An exposed strand edge poses a particular chemical problem: a partner must satisfy its backbone hydrogen-bonding groups while also suiting the mixed greasy, polar and charged side chains around it. Such an edge, flanked by loops and helices, forms the site on our target, a DSBA-like thioredoxin domain-containing protein from Bacillota.

The target sequence is: MRMAIRLTVFSDFVCPFCYIGEGLVEKLRQEPDLGVEVTWMPFQLNPATPPEGLTLAEYFGGRMPPDRLAMMHAELKARAGAMGLPMDPPPFICNTRRAHELAEFARDRGRLDAVVLPLFQAYFVQGRNLYEERVLGEAAEAAGLDPVEALAAVREGRYADQVDERLALAGRYGIHSVPTFIVNERYKIVGAQPYEVLRDALRSIAQEG

The starting minibinder, 72 residues long, is: GVEEFVQDPALYEAVKRVLREAGLTDEEIDRRLEDAYERVMKNGEDAIVFESENVFIALHPDGTLALIIKLN

Structure prediction before any mutation:
């Protein structure tokens, strides 16, 4: 028996819990009783991040002591590792606007799912700046897209309005943190839950009809 | 305390925002979160922070918060 679930995931590529959320989504796709239809939506944790990025000290502004940050990174790395996801958070935060525009380019060509993991891993595994064209072109190529056409679209801002529109949708759902999962347009599940909690919540919601 | 225990600081702040919108004072919010933390540390099991018809909040032994909101 297969229970249909529409899962909209608001996410940002520099958010480590969103990267874990990608892993959770992939596990959900493998559940034999759930027919999960996933779409990714943009969110920007810090849209004011300059093209060169911010150090973690600049980004947190003293709100995150170095010891707590190190412990959080170790725990995140362990959690990702348990799902088979390598994670090595870099010492900076990058501007993700162009990555979200690339994701819209990919969506228009049916390759959104294919570009999401390469973008996360360019940042969380390779420590690269997602604002750089070389990084975006390689992610496009990994997703089976033409990198020349993808980069032209980003340079020309062809998908800028679509990103703005989807960011406004986040506002309408009251999205204040990511990842946030909207389930069947009826529930908002906030944060990267333990897998079994998320799965069981989706099963319960699906049974409500 | 509970603030240092919670894995995701942004989710911690989101929980507090939801509880304020539900009408709790900051003192009531802090008490519920600390009570849940004490139960988790004592029992090693999930502890409910807040539950209503439309909102479910729980603390897990690994420092993860559950926050589920019914839309409408």
């Amino acid at each position: 028996m297969r229970m249909a679930i529409r899962l909209t995931v608001f996410s940002d590529f520099v958010c480590p819990f969103c990267y874990i959320g990608e892993g959770l989504v992939e596990k959900l796709r493998q559940e034999p009783d759930l027919g999960v239809e996933v779409t990714w939506m943009p969110f920007q944790l810090n849209p004011a991040t300059p093209p060169e990025g911010l150090t973690l000290a600049e980004y947190f502004g003293g709100r995150m002591p170095p010891d707590r940050l190190a412990m959080m990174h170790a725990e995140l790395k362990a959690r990702a590792g348990a799902m088979g996801l390598p994670m090595d958070p870099p010492p900076f935060i990058c501007n993700t606007r162009r990555a979200h525009e690339l994701a819209e380019f990919a969506r228009d060509r049916g390759r959104l799912d294919a570009v999401v993991l390469p973008l996360f891993q360019a940042y969380f595994v390779q420590g690269r700046n997602l604002y750089e064209e070389r990084v975006l072109g390689e992610a496009a190529e990994a997703a089976g897209l033409d990198p020349v056409e993808a980069l032209a679209a980003v340079r020309e801002g062809r998908y800028a309005d679509q990103v703005d529109e989807r960011l406004a949708l986040a506002g309408r759902y009251g999205i204040h943190s990511v990842p946030t999962f909207i389930v069947n347009e009826r529930y908002k599940i906030v944060g990267a839950q333990p897998y079994e909690v998320l799965r069981d919540a989706l099963r319960s919601i699906a049974q409500e009809g | 305390g509970v603030e240092e225990f919670v894995q995701d600081p942004a989710l911690y702040e989101a929980v507090k925002r939801v509880l304020r919108e539900a009408g709790l004072t900051d003192e009531e919010i802090d008490r519920r979160l600390e009570d849940a933390y004490e139960r988790v540390m004592k029992n090693g099991e999930d502890a409910i922070v807040f539950e209503s018809e439309n909102v479910f909040i729980a603390l897990h032994p690994d420092g993860t918060l559950a926050l589920i909101i019914k839309l409408n």

All structures and binding effects described here are computed, not measured.

At the start, binder Leu67, Ile69 and Leu71 pair backbone to backbone with target Val190, Lys188 and Arg186. The binder's N-terminal loop reaches target Phe17, Arg68 and Arg79, and its first helix lies against target His176, Val190 and Gly191. Each candidate carries one binder mutation and is compared with the baseline, the best design so far.

The D62K candidate is predicted to bind as well as the baseline. The binder's loop residue Asp62 only grazes target Pro194, and lysine finds no steady partner. A backbone hydrogen bond from binder Val6 to target Arg68 disappears without evident cost. Asp62 stays.

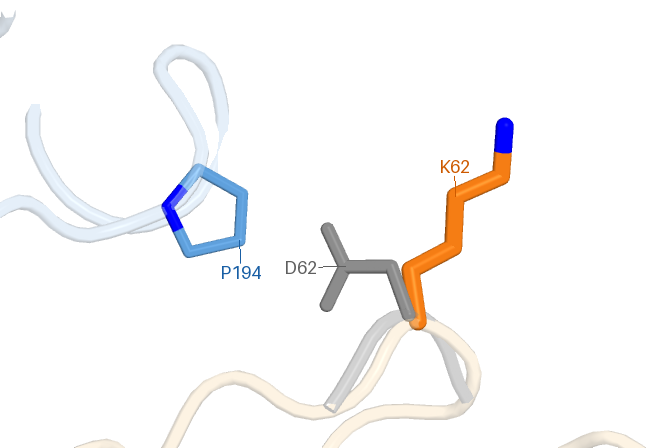
D62K near target Pro194, with the old side chain gray, the new one orange and target residues blue. In every panel, a dashed line is a polar contact in that particular model; the description keeps to bonds found in a majority of the models.

A66S improves predicted affinity. Ala66, in the binder's third strand, hardly reaches target Gln193, whereas serine hydrogen-bonds to it. A small hydroxyl probably suits this spot because it engages the polar neighbor with little added bulk. The Val6 bond to target Arg68 drops out here too, but Ser66 joins the baseline.

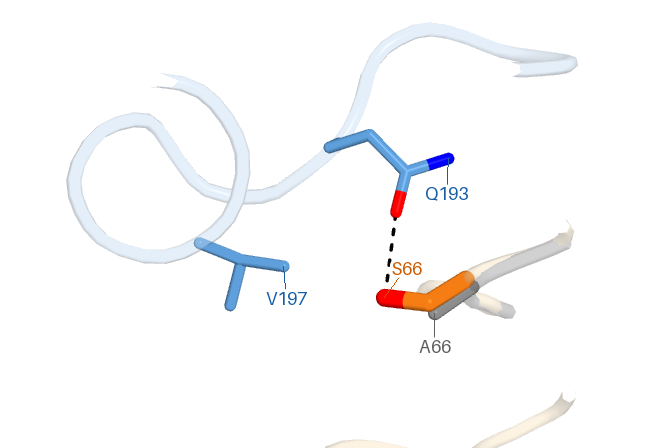
A66S with target Gln193 and Val197.

When E3Q is introduced, predicted binding holds steady. Glu3, in the binder's N-terminal loop, now only brushes target Arg68, while glutamine makes a backbone hydrogen bond to it. Such a bond needs no particular side chain, and the baseline keeps Glu3.

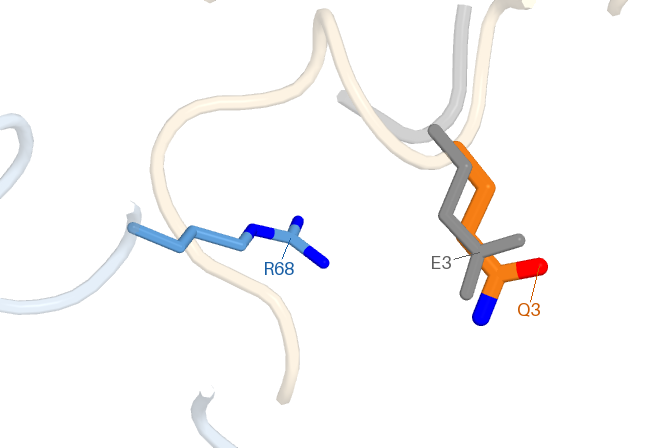
E3Q beside target Arg68.

With Q7L, the binder is expected to bind better. Gln7, in the same loop, rests on target Phe17 and hydrogen-bonds to Arg79. Leucine gives up that bond but packs against target Phe17, Met72, Glu75 and Leu76, and binder Glu3 regains its backbone bond to target Arg68. Covering this largely nonpolar patch seems worth more than an exposed hydrogen bond, which competes with water. Leu7 is carried forward.

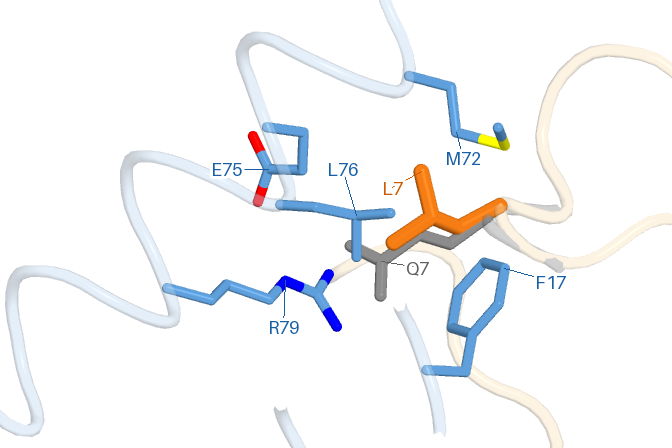
Q7L among target Phe17, Met72, Glu75, Leu76 and Arg79.

The L65F candidate is modelled as a match for the baseline. Leu65, in the third strand, makes a backbone hydrogen bond to target Gln193; phenylalanine merely skims Gln193 and Val190. Binder Thr64 also leaves target Pro194, and Ser66 loses its bond to Gln193. The contacts do not explain why these losses are tolerated. Leu65 remains.

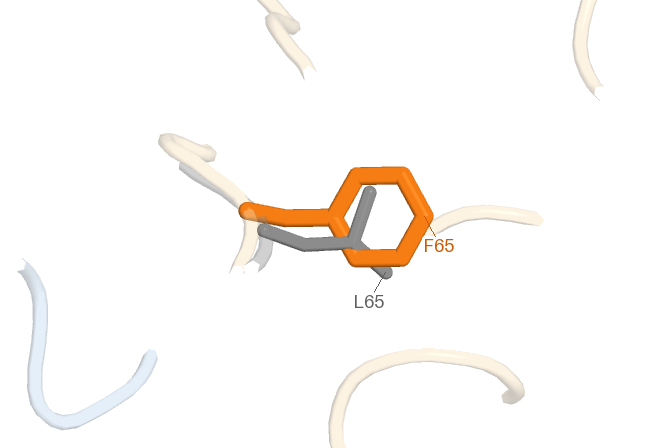
L65F, with no target residue close enough to be drawn.

L11F sharply weakens predicted affinity. Leu11, in the first helix, sits against target Val190 and Gly191, and so does phenylalanine, but the Thr64 contact with target Pro194 and the Leu65 bond to target Gln193 are lost. The rigid ring may be too bulky for this space and shift the binder, though the contacts alone do not account for so large a drop. Leu11 is kept.

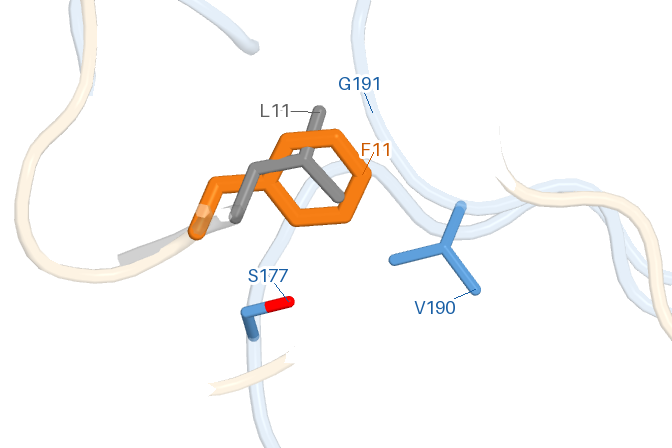
L11F against target Ser177, Val190 and Gly191.

When R17K enters the baseline, computed binding stays level. Arg17, also in the first helix, lies against target His176, and lysine hydrogen-bonds to that histidine instead. Either long, positive side chain appears to serve, so Arg17 stays.

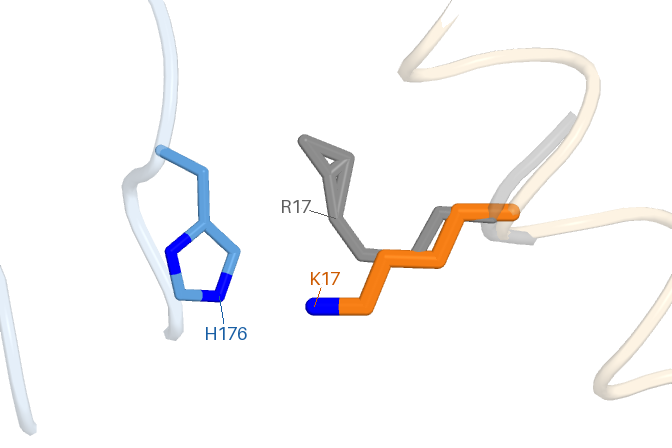
R17K beside target His176.

As for D62E, the binder is predicted to bind about as well as before. In the current baseline, Asp62 has come to rest on target Arg79, with a salt bridge and a backbone hydrogen bond. The longer glutamate loses these and only grazes target Glu75 and Pro194. The attractive-looking ion pair evidently adds little, perhaps because water solvates both charges well. Asp62 is retained.

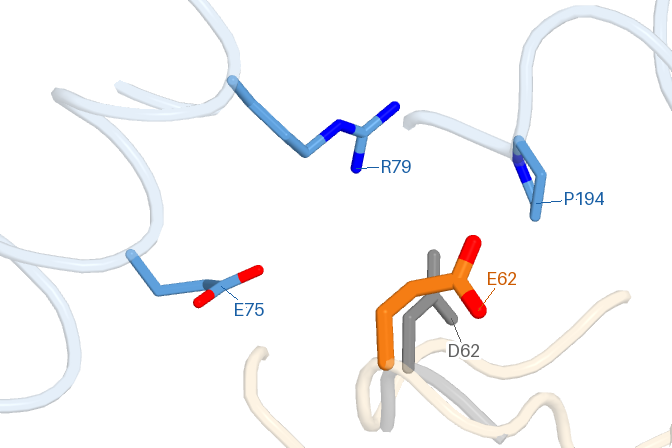
D62E with target Glu75, Arg79 and Pro194.

The A14D candidate is a better predicted binder than the baseline. Ala14, in the first helix, scarcely meets target Ser177, while aspartate hydrogen-bonds to it. A carboxylate is a good acceptor for a hydroxyl, and this short side chain probably just spans the gap. Asp14 becomes part of the baseline.

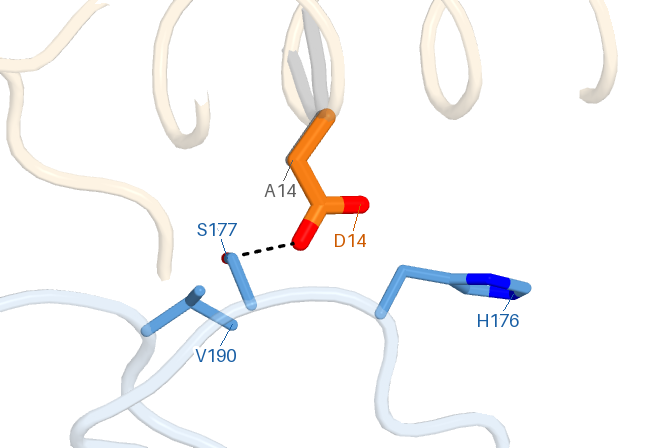
A14D near target His176, Ser177 and Val190.

E4K leaves predicted affinity as it is. Glutamate and lysine at this N-terminal loop position both make only glancing contact with target Arg68, probably too little for the charge reversal to matter. Glu4 stays.

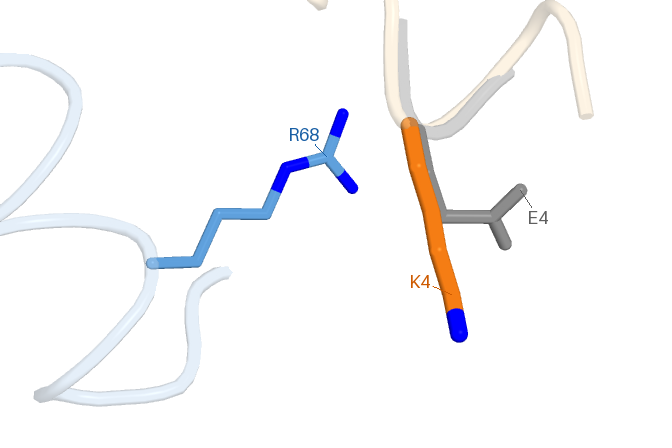
E4K near target Arg68.

When P9L is introduced, modelled binding is little changed. Pro9, at the start of the first helix, packs against target Met64, whereas leucine leans on target Arg68. One modest contact seems to replace another, and Pro9 is kept.

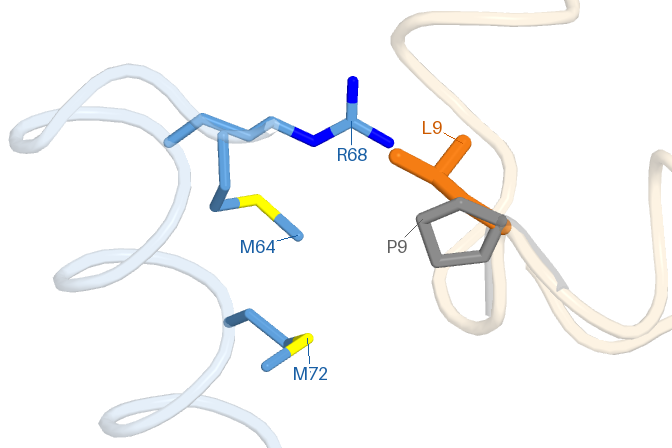
P9L with target Met64, Arg68 and Met72.

With L71D, the binder is expected to bind worse. Leu71, just beyond the third strand, nestles among target Tyr173, Ile182, Arg186, Tyr187 and Lys188. Aspartate preserves the backbone pairing with Arg186 but loses all that packing, and binder Asp62 parts from target Arg79. Despite the positive residues nearby, this pocket apparently prefers a hydrophobic group, which can cover rings and the carbon stems of arginine and lysine. Leu71 remains.

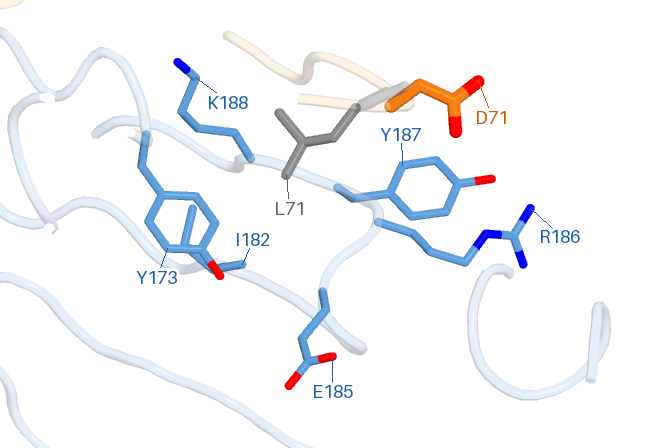
L71D among target Tyr173, Ile182, Glu185, Arg186, Tyr187 and Lys188.

The E3D candidate is predicted to equal the baseline. Both acids make the backbone hydrogen bond to target Arg68, which again suggests that the side chain at this loop position matters little. Binder Arg17 comes near the like-charged target Lys188 without apparent penalty. Glu3 stays.

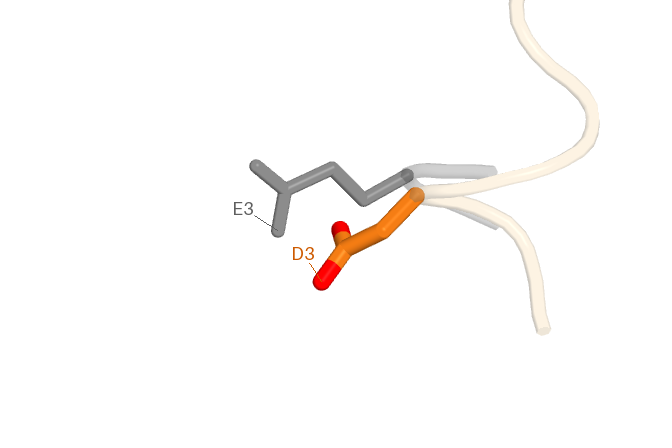
E3D, with no target residue within drawing range.

I68V has little effect on computed affinity. In the third strand, isoleucine and valine both pack against target Ile189, and both are beta-branched residues that suit a strand. The Thr64 contact with target Pro194 and the Leu65 bond to target Gln193 vanish, so their loss alone is unlikely to explain the L11F result. Ile68 is retained.

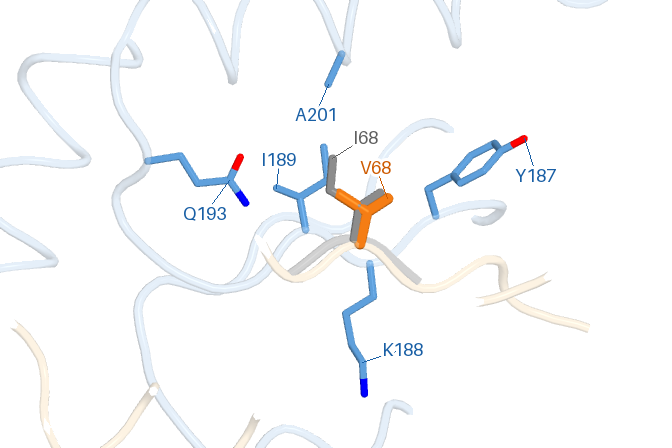
I68V with target Tyr187, Lys188, Ile189, Gln193 and Ala201.

When D8E is introduced, predicted binding declines. Asp8, in the loop just before the first helix, packs against target Phe17, as does glutamate. Elsewhere, binder Asp62 loses its packing and backbone bond with target Arg79, and Leu65 its bond to target Gln193. Other candidates tolerate such losses, so the cause is uncertain; the longer side chain may fit less well here. Asp8 stays.

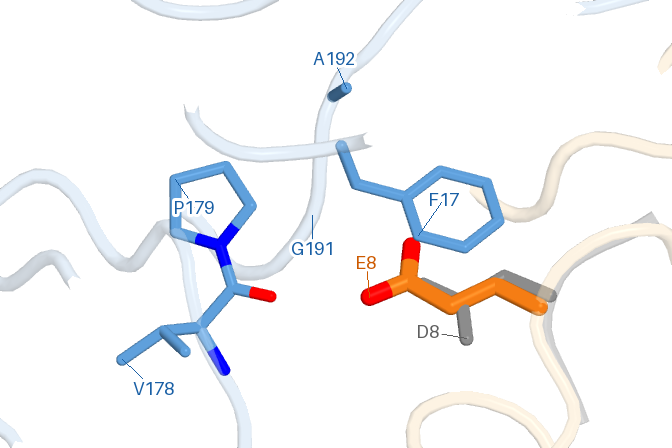
D8E near target Phe17, Val178, Pro179, Gly191 and Ala192.

As for A10G, the binder is modelled to bind much as before. Alanine and glycine at this first-helix position both lie at the fringe of target Ser177, so removing the methyl group probably sacrifices little. Ala10 is kept.

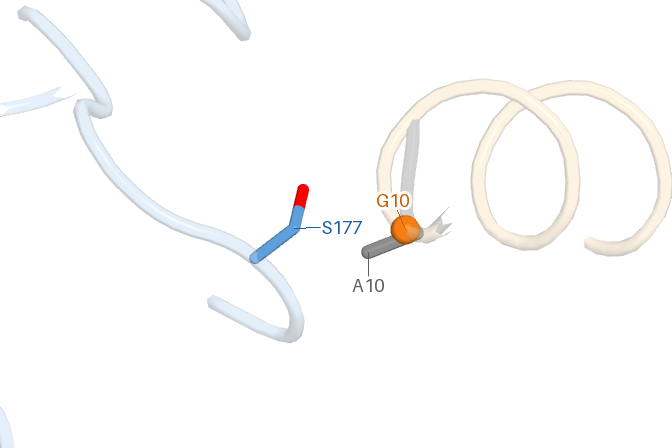
A10G near target Ser177.

The best design overall combines A66S, Q7L and A14D. It is predicted to bind far better than the starting design, and its interface is modelled with confidence.

Its sequence is: GVEEFVLDPALYEDVKRVLREAGLTDEEIDRRLEDAYERVMKNGEDAIVFESENVFIALHPDGTLSLIIKLN

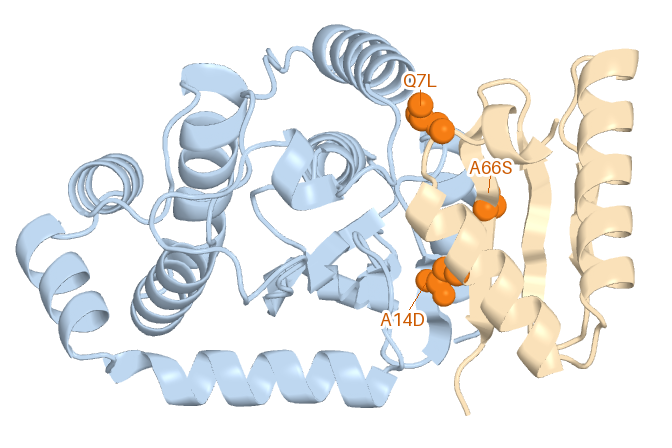
The whole final complex, with the target pale blue, the binder pale orange and the side chains that differ from the start as orange spheres.

For this target, the predictions favor a binder that pairs its backbone with the strand edge through positions 67, 69 and 71 and places hydrophobic side chains of the right size around it. Leucine suits position 71 in the pocket by target Tyr173 and Ile182, position 7 on the patch by target Phe17 and Met72, and position 11 against target Val190. Either isoleucine or valine serves at 68. Short polar groups are favored where they reach a partner: Ser66 for target Gln193 and Asp14 for target Ser177. Aspartate is also preferred at 8, beside target Phe17.

Positions 3, 4, 9, 10, 17, 62 and 65 tolerate the substitutions tried, with no predicted gain. The changes to avoid are an acid in place of Leu71, a longer acid at 8 and, above all, a bulky phenylalanine at 11.